Interviewer: How does an antibody grip a surface where acidic and basic side chains lie among nonpolar ones? Burying a charge costs it its water, so covering such a site means finding polar partners too. Our target is a putative pterin-4-alpha-carbinolamine dehydratase.

Its sequence is: MKLSEENCRPIEKGERPLSGSEVQELSREVPGWAQRNAAIEREFSFKDFSEAMEFVNTVAGLAASEDHHPDISIMYNKVGLRLETHKIGGLSRNDFILAAKIDEMKAH

The starting antibody Fv is: VH: QVQLVQSGAEVKKPGASVKVSCKASGYTSTSQFMHWVRQAPGQGLEWMGRILPATGFTKYAPRLQDRVTMTRDTSTSTVYMELSSLRSEDTAVYYCARLTNSDKSAYWGQGTTVTVSS VL: DVVMTQSPLSLPVTLGQPASISCKSSQSVLDDDGNDLLHWFQQRPGQSPRRLIYKASNRSSGVPDRFSGSGSGTDFTLKISRVEAEDVGVYYCMQQAWSYNTFGQGTRLEIK

This is the structural model for those sequences.
């Protein structure tokens, strides 16, 4: 079952973050996303601000439907997304599920 | 194997509305857009818009955005396209399609003929 | 709107001979990742369209290798190396580089 076909689940307090080997394995499913400390990040570029904002609004809707949200940075035609699971201070499978859905959505 | 199955042909009068359904059978991702494309008799393809089934987010072609509404029902894996204030120029075959830009799943429905006549 | 212009609009071809279809966009369809978001579709008589080529040059699964795409930016070409009877139909290019999609007018390929 592909990551983009899964749904995010509620994370329980005290649950541990994914191990380094788990992160490495899941990162192969989302190769455009780079690990940065306790998060994964990707920058997306668009032709103009209007298209960047359309992407942001679509991501926002997807995140709301999964009840799992990225940090979103908008710099004109560039959108930076950062995913982590704050409740556990690290990465969870949810971060990779949402990253995969975002990649699939952008691929149209 | 994924199939997109559309509702049956419709005959409408000018000024009415039509709502066409597109049901996905087999596995499909709700994080991939579903597109609507129409084709008037003897004419080319015209992109009408897209909907993301997971969220209901839509983008419409500018020429149609005042008259087109796309919706979804995720419990039945179905998307809908409604076109209001019909004119004779809206007579066409209406297709739902997945228009991905990767090797993944590019599928078209069988088409739904909508005839608008007075 | 981004206008996609195909030529020729009608293409009679002798069986076994090559065919070439041009598609020109009014604006670049190249994205920042270096992909040309330009796709080719075939519509056989009485059938729904199907995708032949995605991102200018990538053949879709199940499409014969006699079909190839090339070009970049604004100028694109679909080639059929040896036309077969089953290739009769209308061919469309489509761009996805802007927030809305647009199709070319179509090229009708016929066996003469």
């Amino acid at each position: 079952m592909k990551l983009s076909e899964e749904n995010c689940r509620p994370i329980e307090k005290g649950e541990r973050p994914l191990s380094g080997s788990e992160v490495q394995e899941l990162s192969r499913e989302v190769p455009g996303w780079a690990q940065r400390n306790a998060a994964i990040e990707r920058e997306f570029s668009f032709k103009d601000f209007s298209e960047a904002m359309e992407f942001v609004n679509t991501v926002a809707g997807l995140a709301a439907s999964e009840d799992h949200h990225p940090d979103i940075s908008i710099m004109y035609n560039k959108v930076g997304l950062r995913l982590e699971t704050h409740k556990i201070g690290g990465l969870s499978r949810n971060d990779f599920i949402l990253a995969a859905k975002i990649d699939e959505m952008k691929a149209h | 194997q994924v199939q997109l199955v559309q509702s049956g042909a419709e005959v409408k009068k000018p000024g009415a509305s039509v709502k066409v359904s597109c049901k996905a059978s087999g596995y499909t991702s709700t994080s991939q857009f579903m597109h609507w494309v129409r084709q008037a008799p003897g004419q080319g393809l015209e992109w009408m818009g897209r909907i993301l089934p997971a969220t209901g987010f839509t983008k419409y072609a500018p020429r149609l955005q005042d008259r087109v509404t796309m919706t979804r029902d995720t419990s039945t894996s179905t998307v809908y396209m409604e076109l209001s204030s019909l004119r004779s120029e809206d007579t066409a075959v209406y297709y739902c399609a997945r228009l991905t830009n990767s090797d993944k799943s590019a599928y078209w429905g069988q088409g739904t003929t909508v005839t608008v006549s007075s | 709107d981004v206008v996609m212009t195909q030529s020729p609009l009608s293409l009679p071809v002798t069986l076994g001979q090559p065919a070439s279809i041009s598609c020109k966009s009014s604006q670049s369809v190249l994205d920042d990742d270096g992909n040309d978001l330009l796709h080719w579709f075939q519509q056989r008589p009485g059938q729904s369209p199907r995708r032949l080529i995605y991102k200018a040059s990538n053949r879709s699964s199940g499409v014969p290798d006699r079909f190839s795409g090339s070009g970049s930016g604004t100028d694109f070409t679909l080639k059929i190396s040896r036309v077969e009877a089953e290739d009769v139909g209308v061919y469309y290019c489509m761009q996805q580089a802007w927030s809305y999609n647009t199709f070319g007018q179509g090229t009708r390929l016929e066996i003469k």

Designer: All the structures and outcomes here are computed, and none is measured. Numbering runs sequentially along each chain, without an antibody scheme. Binder residues carry VH or VL, and the others belong to the target. Each step is compared with the parent sequence, the best design up to that point.

Interviewer: What happens with T to H at position 100 and N to S at position 101, both in VH CDR3?

Designer: Predicted affinity increases, and both mutations enter the parent sequence. VH T100 has no stable partner, whereas histidine lies against E104 and A107 and hydrogen-bonds to the E104 backbone. At VH 101, packing against A107 gives way to a hydrogen bond with its backbone. Engaging the target's main chain probably helps, though this step cannot divide the credit.

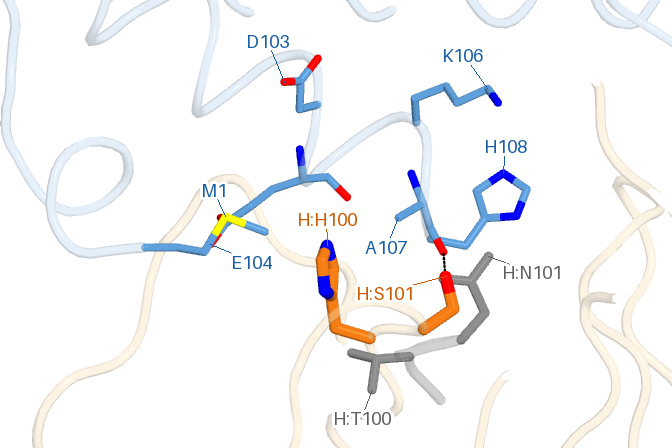
VH T to H at position 100 and N to S at position 101, with old side chains gray, new ones orange, and target residues, including E104 and A107, blue. Each close-up shows one of several predicted models, with close polar atoms joined by dashes; the text counts only contacts that most of the models share.

Interviewer: And Q to R at position 32 with F to L at position 33, in VH CDR1?

Designer: Computed binding goes down sharply, so neither is kept. In the parent sequence, VH Q32 hydrogen-bonds to E104, and VH F33 rests on M105 and H108. The variant cannot be placed reliably on the target, leaving its contacts and each mutation's share of the loss unknown.

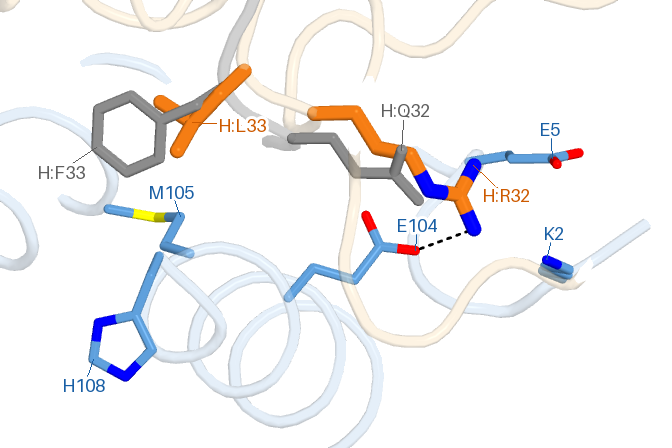
VH Q to R at position 32 and F to L at position 33, with target E104, M105 and H108.

Interviewer: What about H to L at position 100 of VH?

Designer: That is predicted to be neutral, and histidine stays. Leucine loses the bond to the E104 backbone and only grazes A107 and H108. New packing elsewhere, including VL Q96 against H108, may compensate.

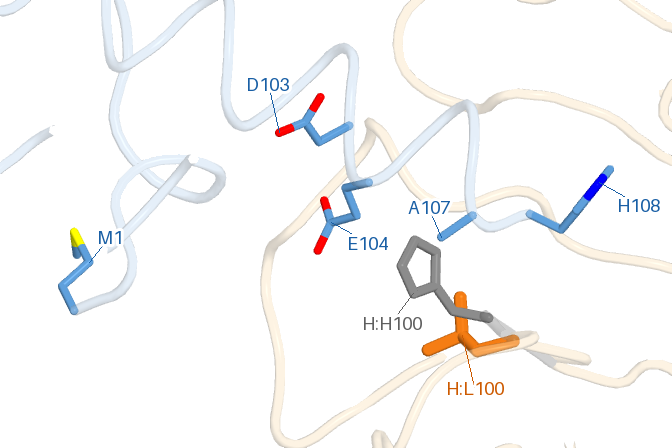
VH H to L at position 100, near target E104, A107 and H108.

Interviewer: How does F to T at position 33 of VH fare?

Designer: The variant is predicted to bind more weakly and is set aside. Threonine still meets H108 but no longer reaches M105. A small polar side chain is probably a poor substitute for an aromatic face against methionine.

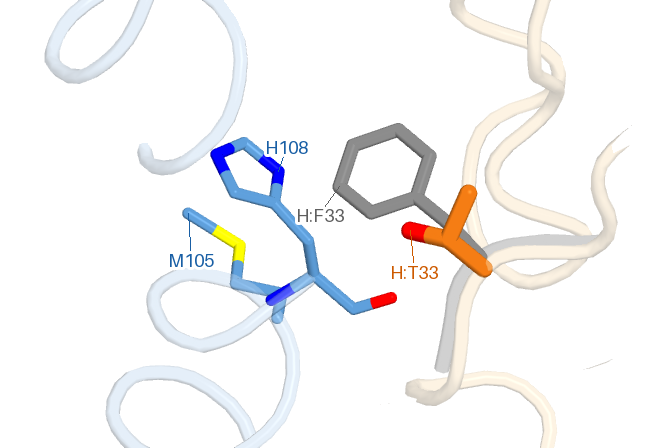
VH F to T at position 33, beside target M105 and H108.

Interviewer: In VL CDR1, what does D to Q at position 33 do?

Designer: Predicted affinity is essentially unchanged, so aspartate remains. Its salt bridge with R42, on a target strand, becomes a glancing contact. The ion pair may be worth little overall, as is common where water competes for both charges.

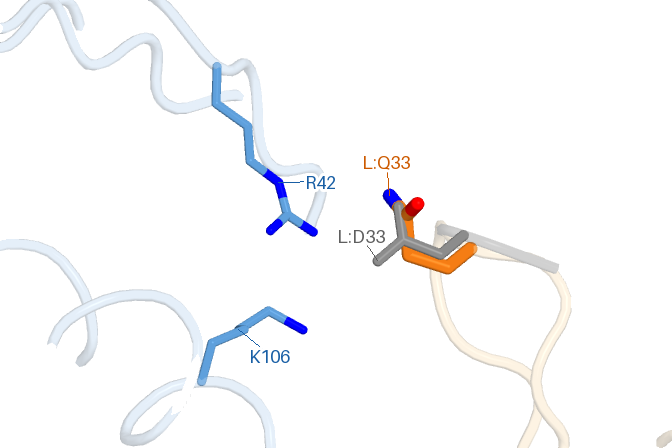
VL D to Q at position 33, with target R42 and K106.

Interviewer: Back in VH, what about F to W at position 33?

Designer: Computed binding goes up, and tryptophan joins the parent sequence. It keeps the packing against M105 and H108, extends to T58, and hydrogen-bonds to the M105 backbone. Its larger ring and NH donor plausibly explain the gain, which comes even though VH R50 loses its salt bridge to E54.

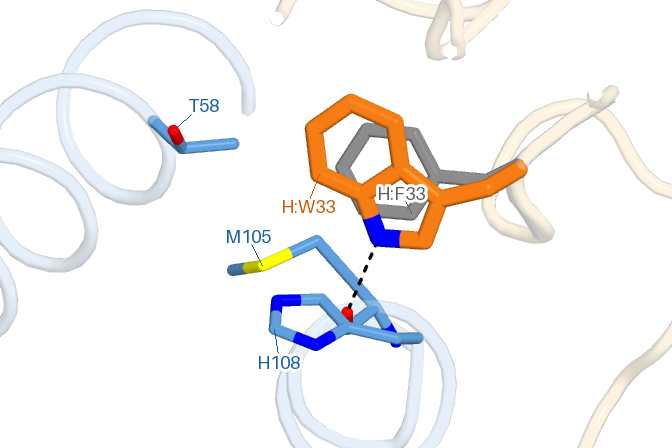
VH F to W at position 33, among target T58, M105 and H108.

Interviewer: What follows from R to T at position 50, in VH CDR2?

Designer: Predicted affinity decreases, so arginine stays. It lies against H108 and hydrogen-bonds to it, while threonine makes no lasting contact, presumably being too short. VH H35 also loses its bond to the H108 backbone.

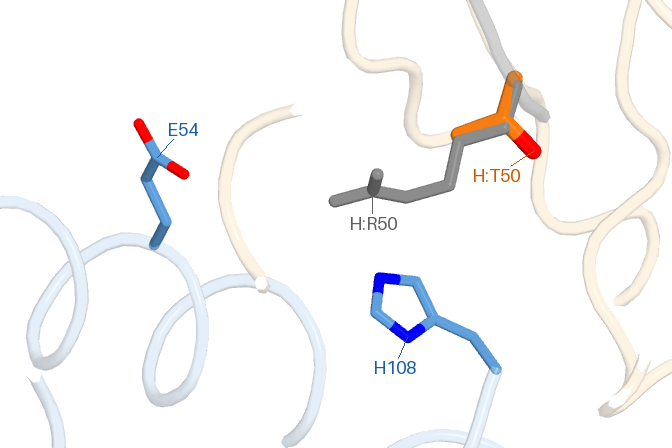
VH R to T at position 50, with target E54 and H108.

Interviewer: And Y to K at position 27, in VH CDR1?

Designer: Computed binding holds about level, and tyrosine is retained. Lysine still touches E5 but lacks tyrosine's hydrogen bond to it, while the salt bridge from VH R50 to E54 returns. Either these changes offset each other or the E5 bond matters little.

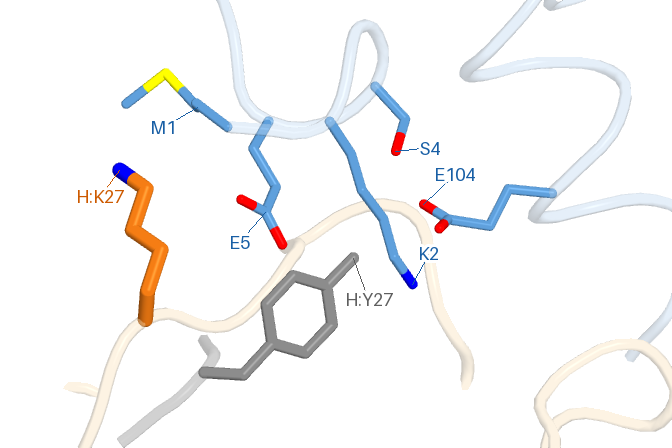
VH Y to K at position 27, near target K2, S4 and E5.

Interviewer: What is the effect of K to V at position 59, in VH CDR2?

Designer: It is predicted to be beneficial and is carried forward. Lysine forms a salt bridge with E54, which valine hardly reaches. However, VH R50 regains its own bridge to E54, and VH H35 settles against H108. My inference is that the lysine competes with the arginine for that carboxylate, so removing it lets the better-placed charge pair up.

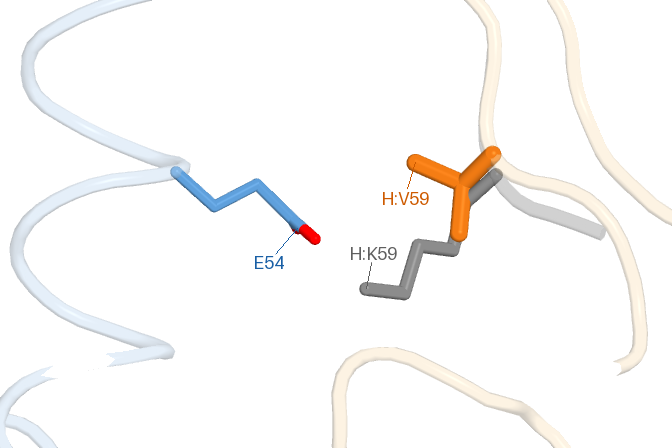
VH K to V at position 59, beside target E54.

Interviewer: How about V to Q at position 29, in VL CDR1?

Designer: Computed binding goes down, and valine stays. It only brushes K47, and glutamine finds no consistent partner, so direct contacts explain little. Valine may support the shape of the loop, whose backbone bonds to K47 at the neighboring VL S28 and VL L30.

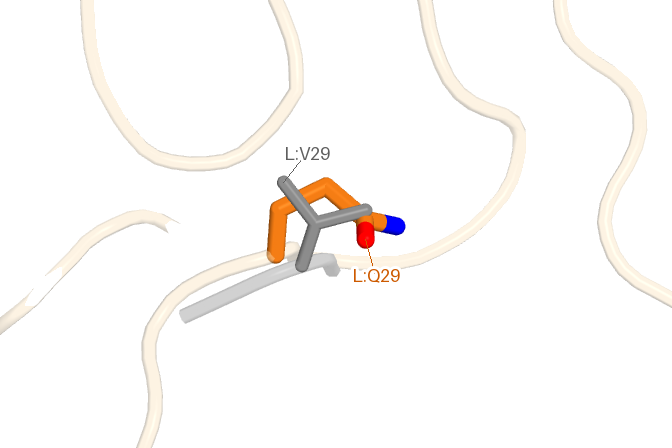
VL V to Q at position 29, with no target residue near enough to show.

Interviewer: What does S to Y at position 99 do in VL CDR3?

Designer: It is predicted to be strongly deleterious and is dropped. Tyrosine preserves serine's hydrogen bonds to E51 and E54 and adds packing against both. But E54 loses its salt bridge with VH R50 and its contact with VH F57, suggesting that the bulky ring disrupts more than it adds.

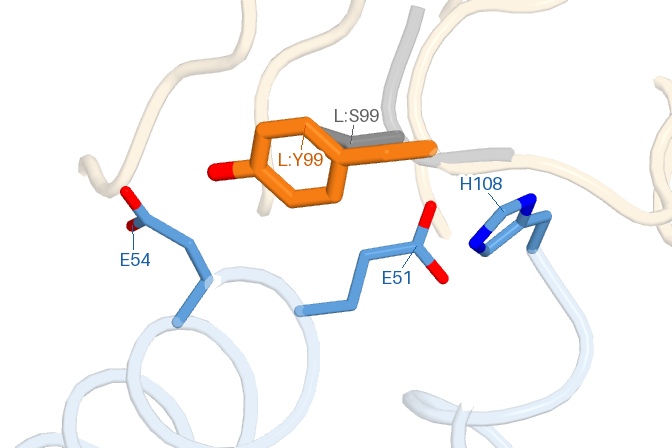
VL S to Y at position 99, with target E51, E54 and H108.

Interviewer: And R to E at position 50 of VH?

Designer: Predicted affinity decreases steeply, leaving the parent sequence as it is. Glutamate still touches and hydrogen-bonds to H108, but the salt bridge with E54 disappears. Putting a negative charge near that carboxylate probably adds repulsion as well.

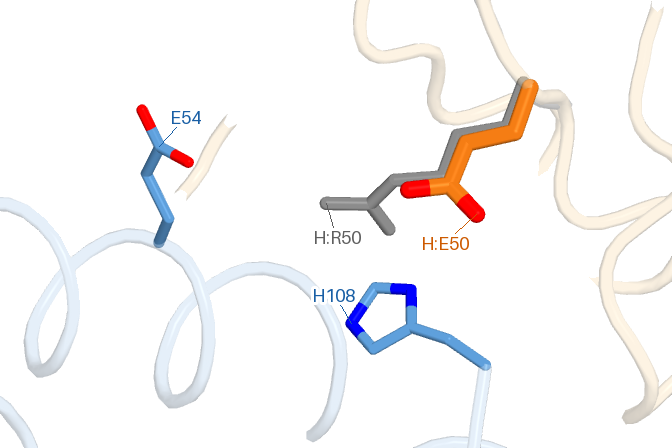
VH R to E at position 50, near target E54 and H108.

Interviewer: What about R to S at position 50 of VH?

Designer: This variant is predicted to bind far more weakly and is not kept. Serine holds neither E54 nor H108, and VH H35 lets go of H108 too. Since serine is uncharged, repulsion alone seems insufficient to explain the losses here; arginine's reach and positive charge both appear useful.

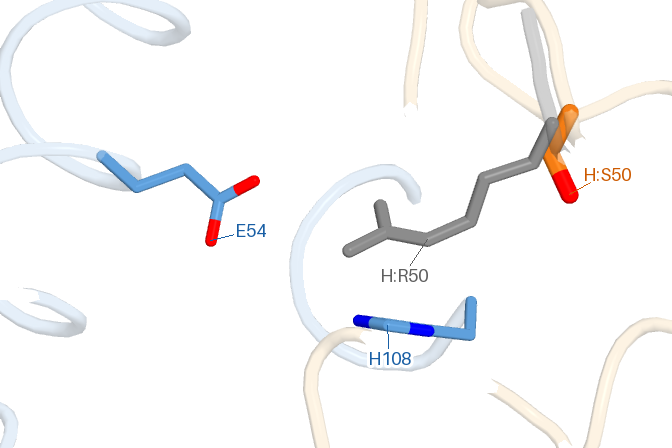
VH R to S at position 50, alongside target E54 and H108.

Interviewer: How does H to Y at position 100 of VH compare?

Designer: Computed binding goes down, so histidine remains. Tyrosine keeps the packing against E104 and A107 but lacks the bond to the E104 backbone. Leucine loses that bond without penalty in an earlier parent sequence, so tyrosine's bulk may be the trouble. Consistent with that, VH H35 and VL N101 lose contacts with H108.

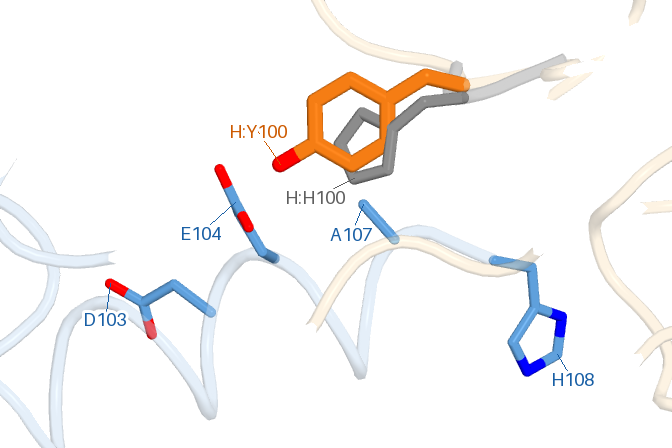
VH H to Y at position 100, with target E104, A107 and H108.

Interviewer: In VH CDR1, what comes of S to R at position 31?

Designer: Predicted affinity decreases greatly, and serine stays. Serine sits against K101 and hydrogen-bonds to E104. Arginine gains a salt bridge with E104 but brings its positive charge close to K101, while VH W33 loses its packing against T58 and M105. Repulsion and crowding likely outweigh the new ion pair.

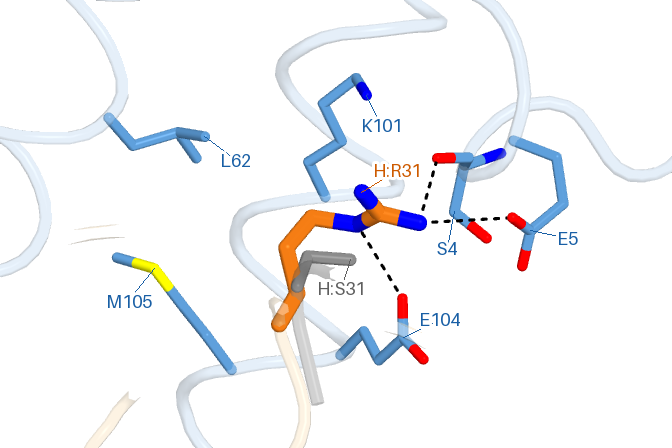
VH S to R at position 31, among target S4, K101, E104 and M105.

Interviewer: What about R to L at position 50 together with A to V at position 54, in VH CDR2?

Designer: The pair is predicted to be strongly deleterious, and neither is adopted. Leucine touches H108 but cannot hydrogen-bond to it or pair with E54. Valine meets L62 more fully than alanine does. The other VH 50 variants point to arginine's removal as the likely cause, but valine's own effect is unresolved.

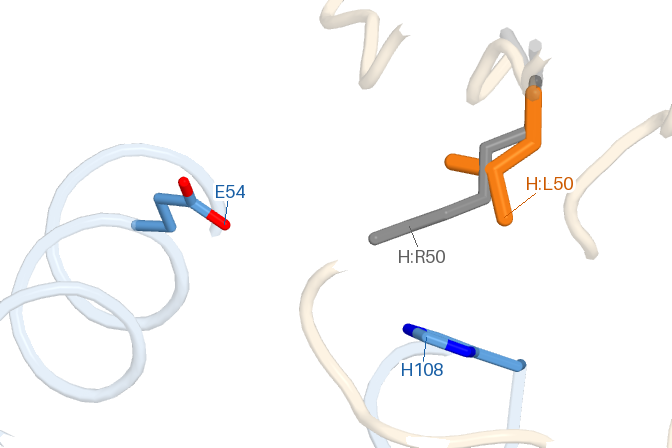
VH R to L at position 50, with target E54 and H108.

Interviewer: And H to L at position 35 in VH CDR1, with S to V at position 101 in VH CDR3?

Designer: Together they are predicted to be neutral, so the parent sequence stands. Leucine gives up histidine's packing and hydrogen bond with H108, while valine, like serine, only skims A107. Other bonds to H108 are lost, and VL N101 gains one to its backbone. The contacts do not readily explain why this costs so little.

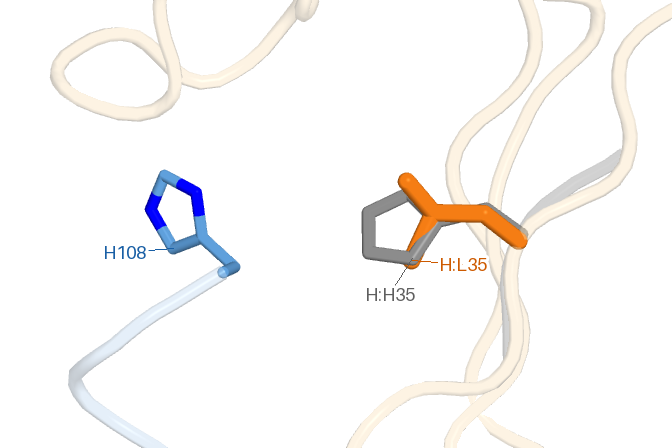
VH H to L at position 35 and S to V at position 101, near target H108.

Interviewer: Which design comes out best overall?

Designer: The one carrying four VH mutations: F to W at position 33, K to V at position 59, T to H at position 100 and N to S at position 101. It is predicted to bind far more tightly than the start, with a confidently modelled interface.

Its sequence is: VH: QVQLVQSGAEVKKPGASVKVSCKASGYTSTSQWMHWVRQAPGQGLEWMGRILPATGFTVYAPRLQDRVTMTRDTSTSTVYMELSSLRSEDTAVYYCARLHSSDKSAYWGQGTTVTVSS VL: DVVMTQSPLSLPVTLGQPASISCKSSQSVLDDDGNDLLHWFQQRPGQSPRRLIYKASNRSSGVPDRFSGSGSGTDFTLKISRVEAEDVGVYYCMQQAWSYNTFGQGTRLEIK

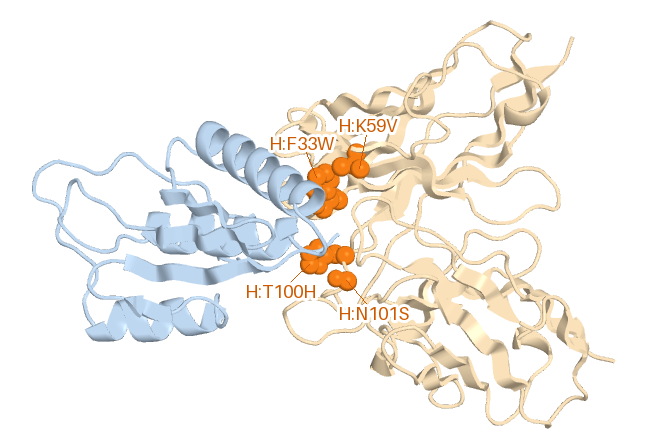
The whole final complex, with the target pale blue, the binder pale orange, and side chains that differ from the start as orange spheres.

Interviewer: So what does this target want from a binder?

Designer: The predictions favor a grip on the stretch from E104 to H108 and on the helix bearing E54 and T58. That means a large aromatic with a hydrogen-bond donor at VH 33, and arginine at VH 50 spanning E54 and H108, with uncharged valine preferred to lysine at VH 59. Histidine at VH 100 with serine at VH 101 suits E104 and A107, though leucine is tolerated at VH 100. Small polar side chains are favored at VH 31 and VL 99, and valine at VL 29, while VH 27 and VL 33 appear more forgiving.

The predictions argue against shrinking VH 33, shortening VH 50 or reversing its charge, and placing tyrosine at VH 100. They also disfavor bulk at VH 31 and VL 99, where new local contacts seem to come at the expense of the surrounding interface.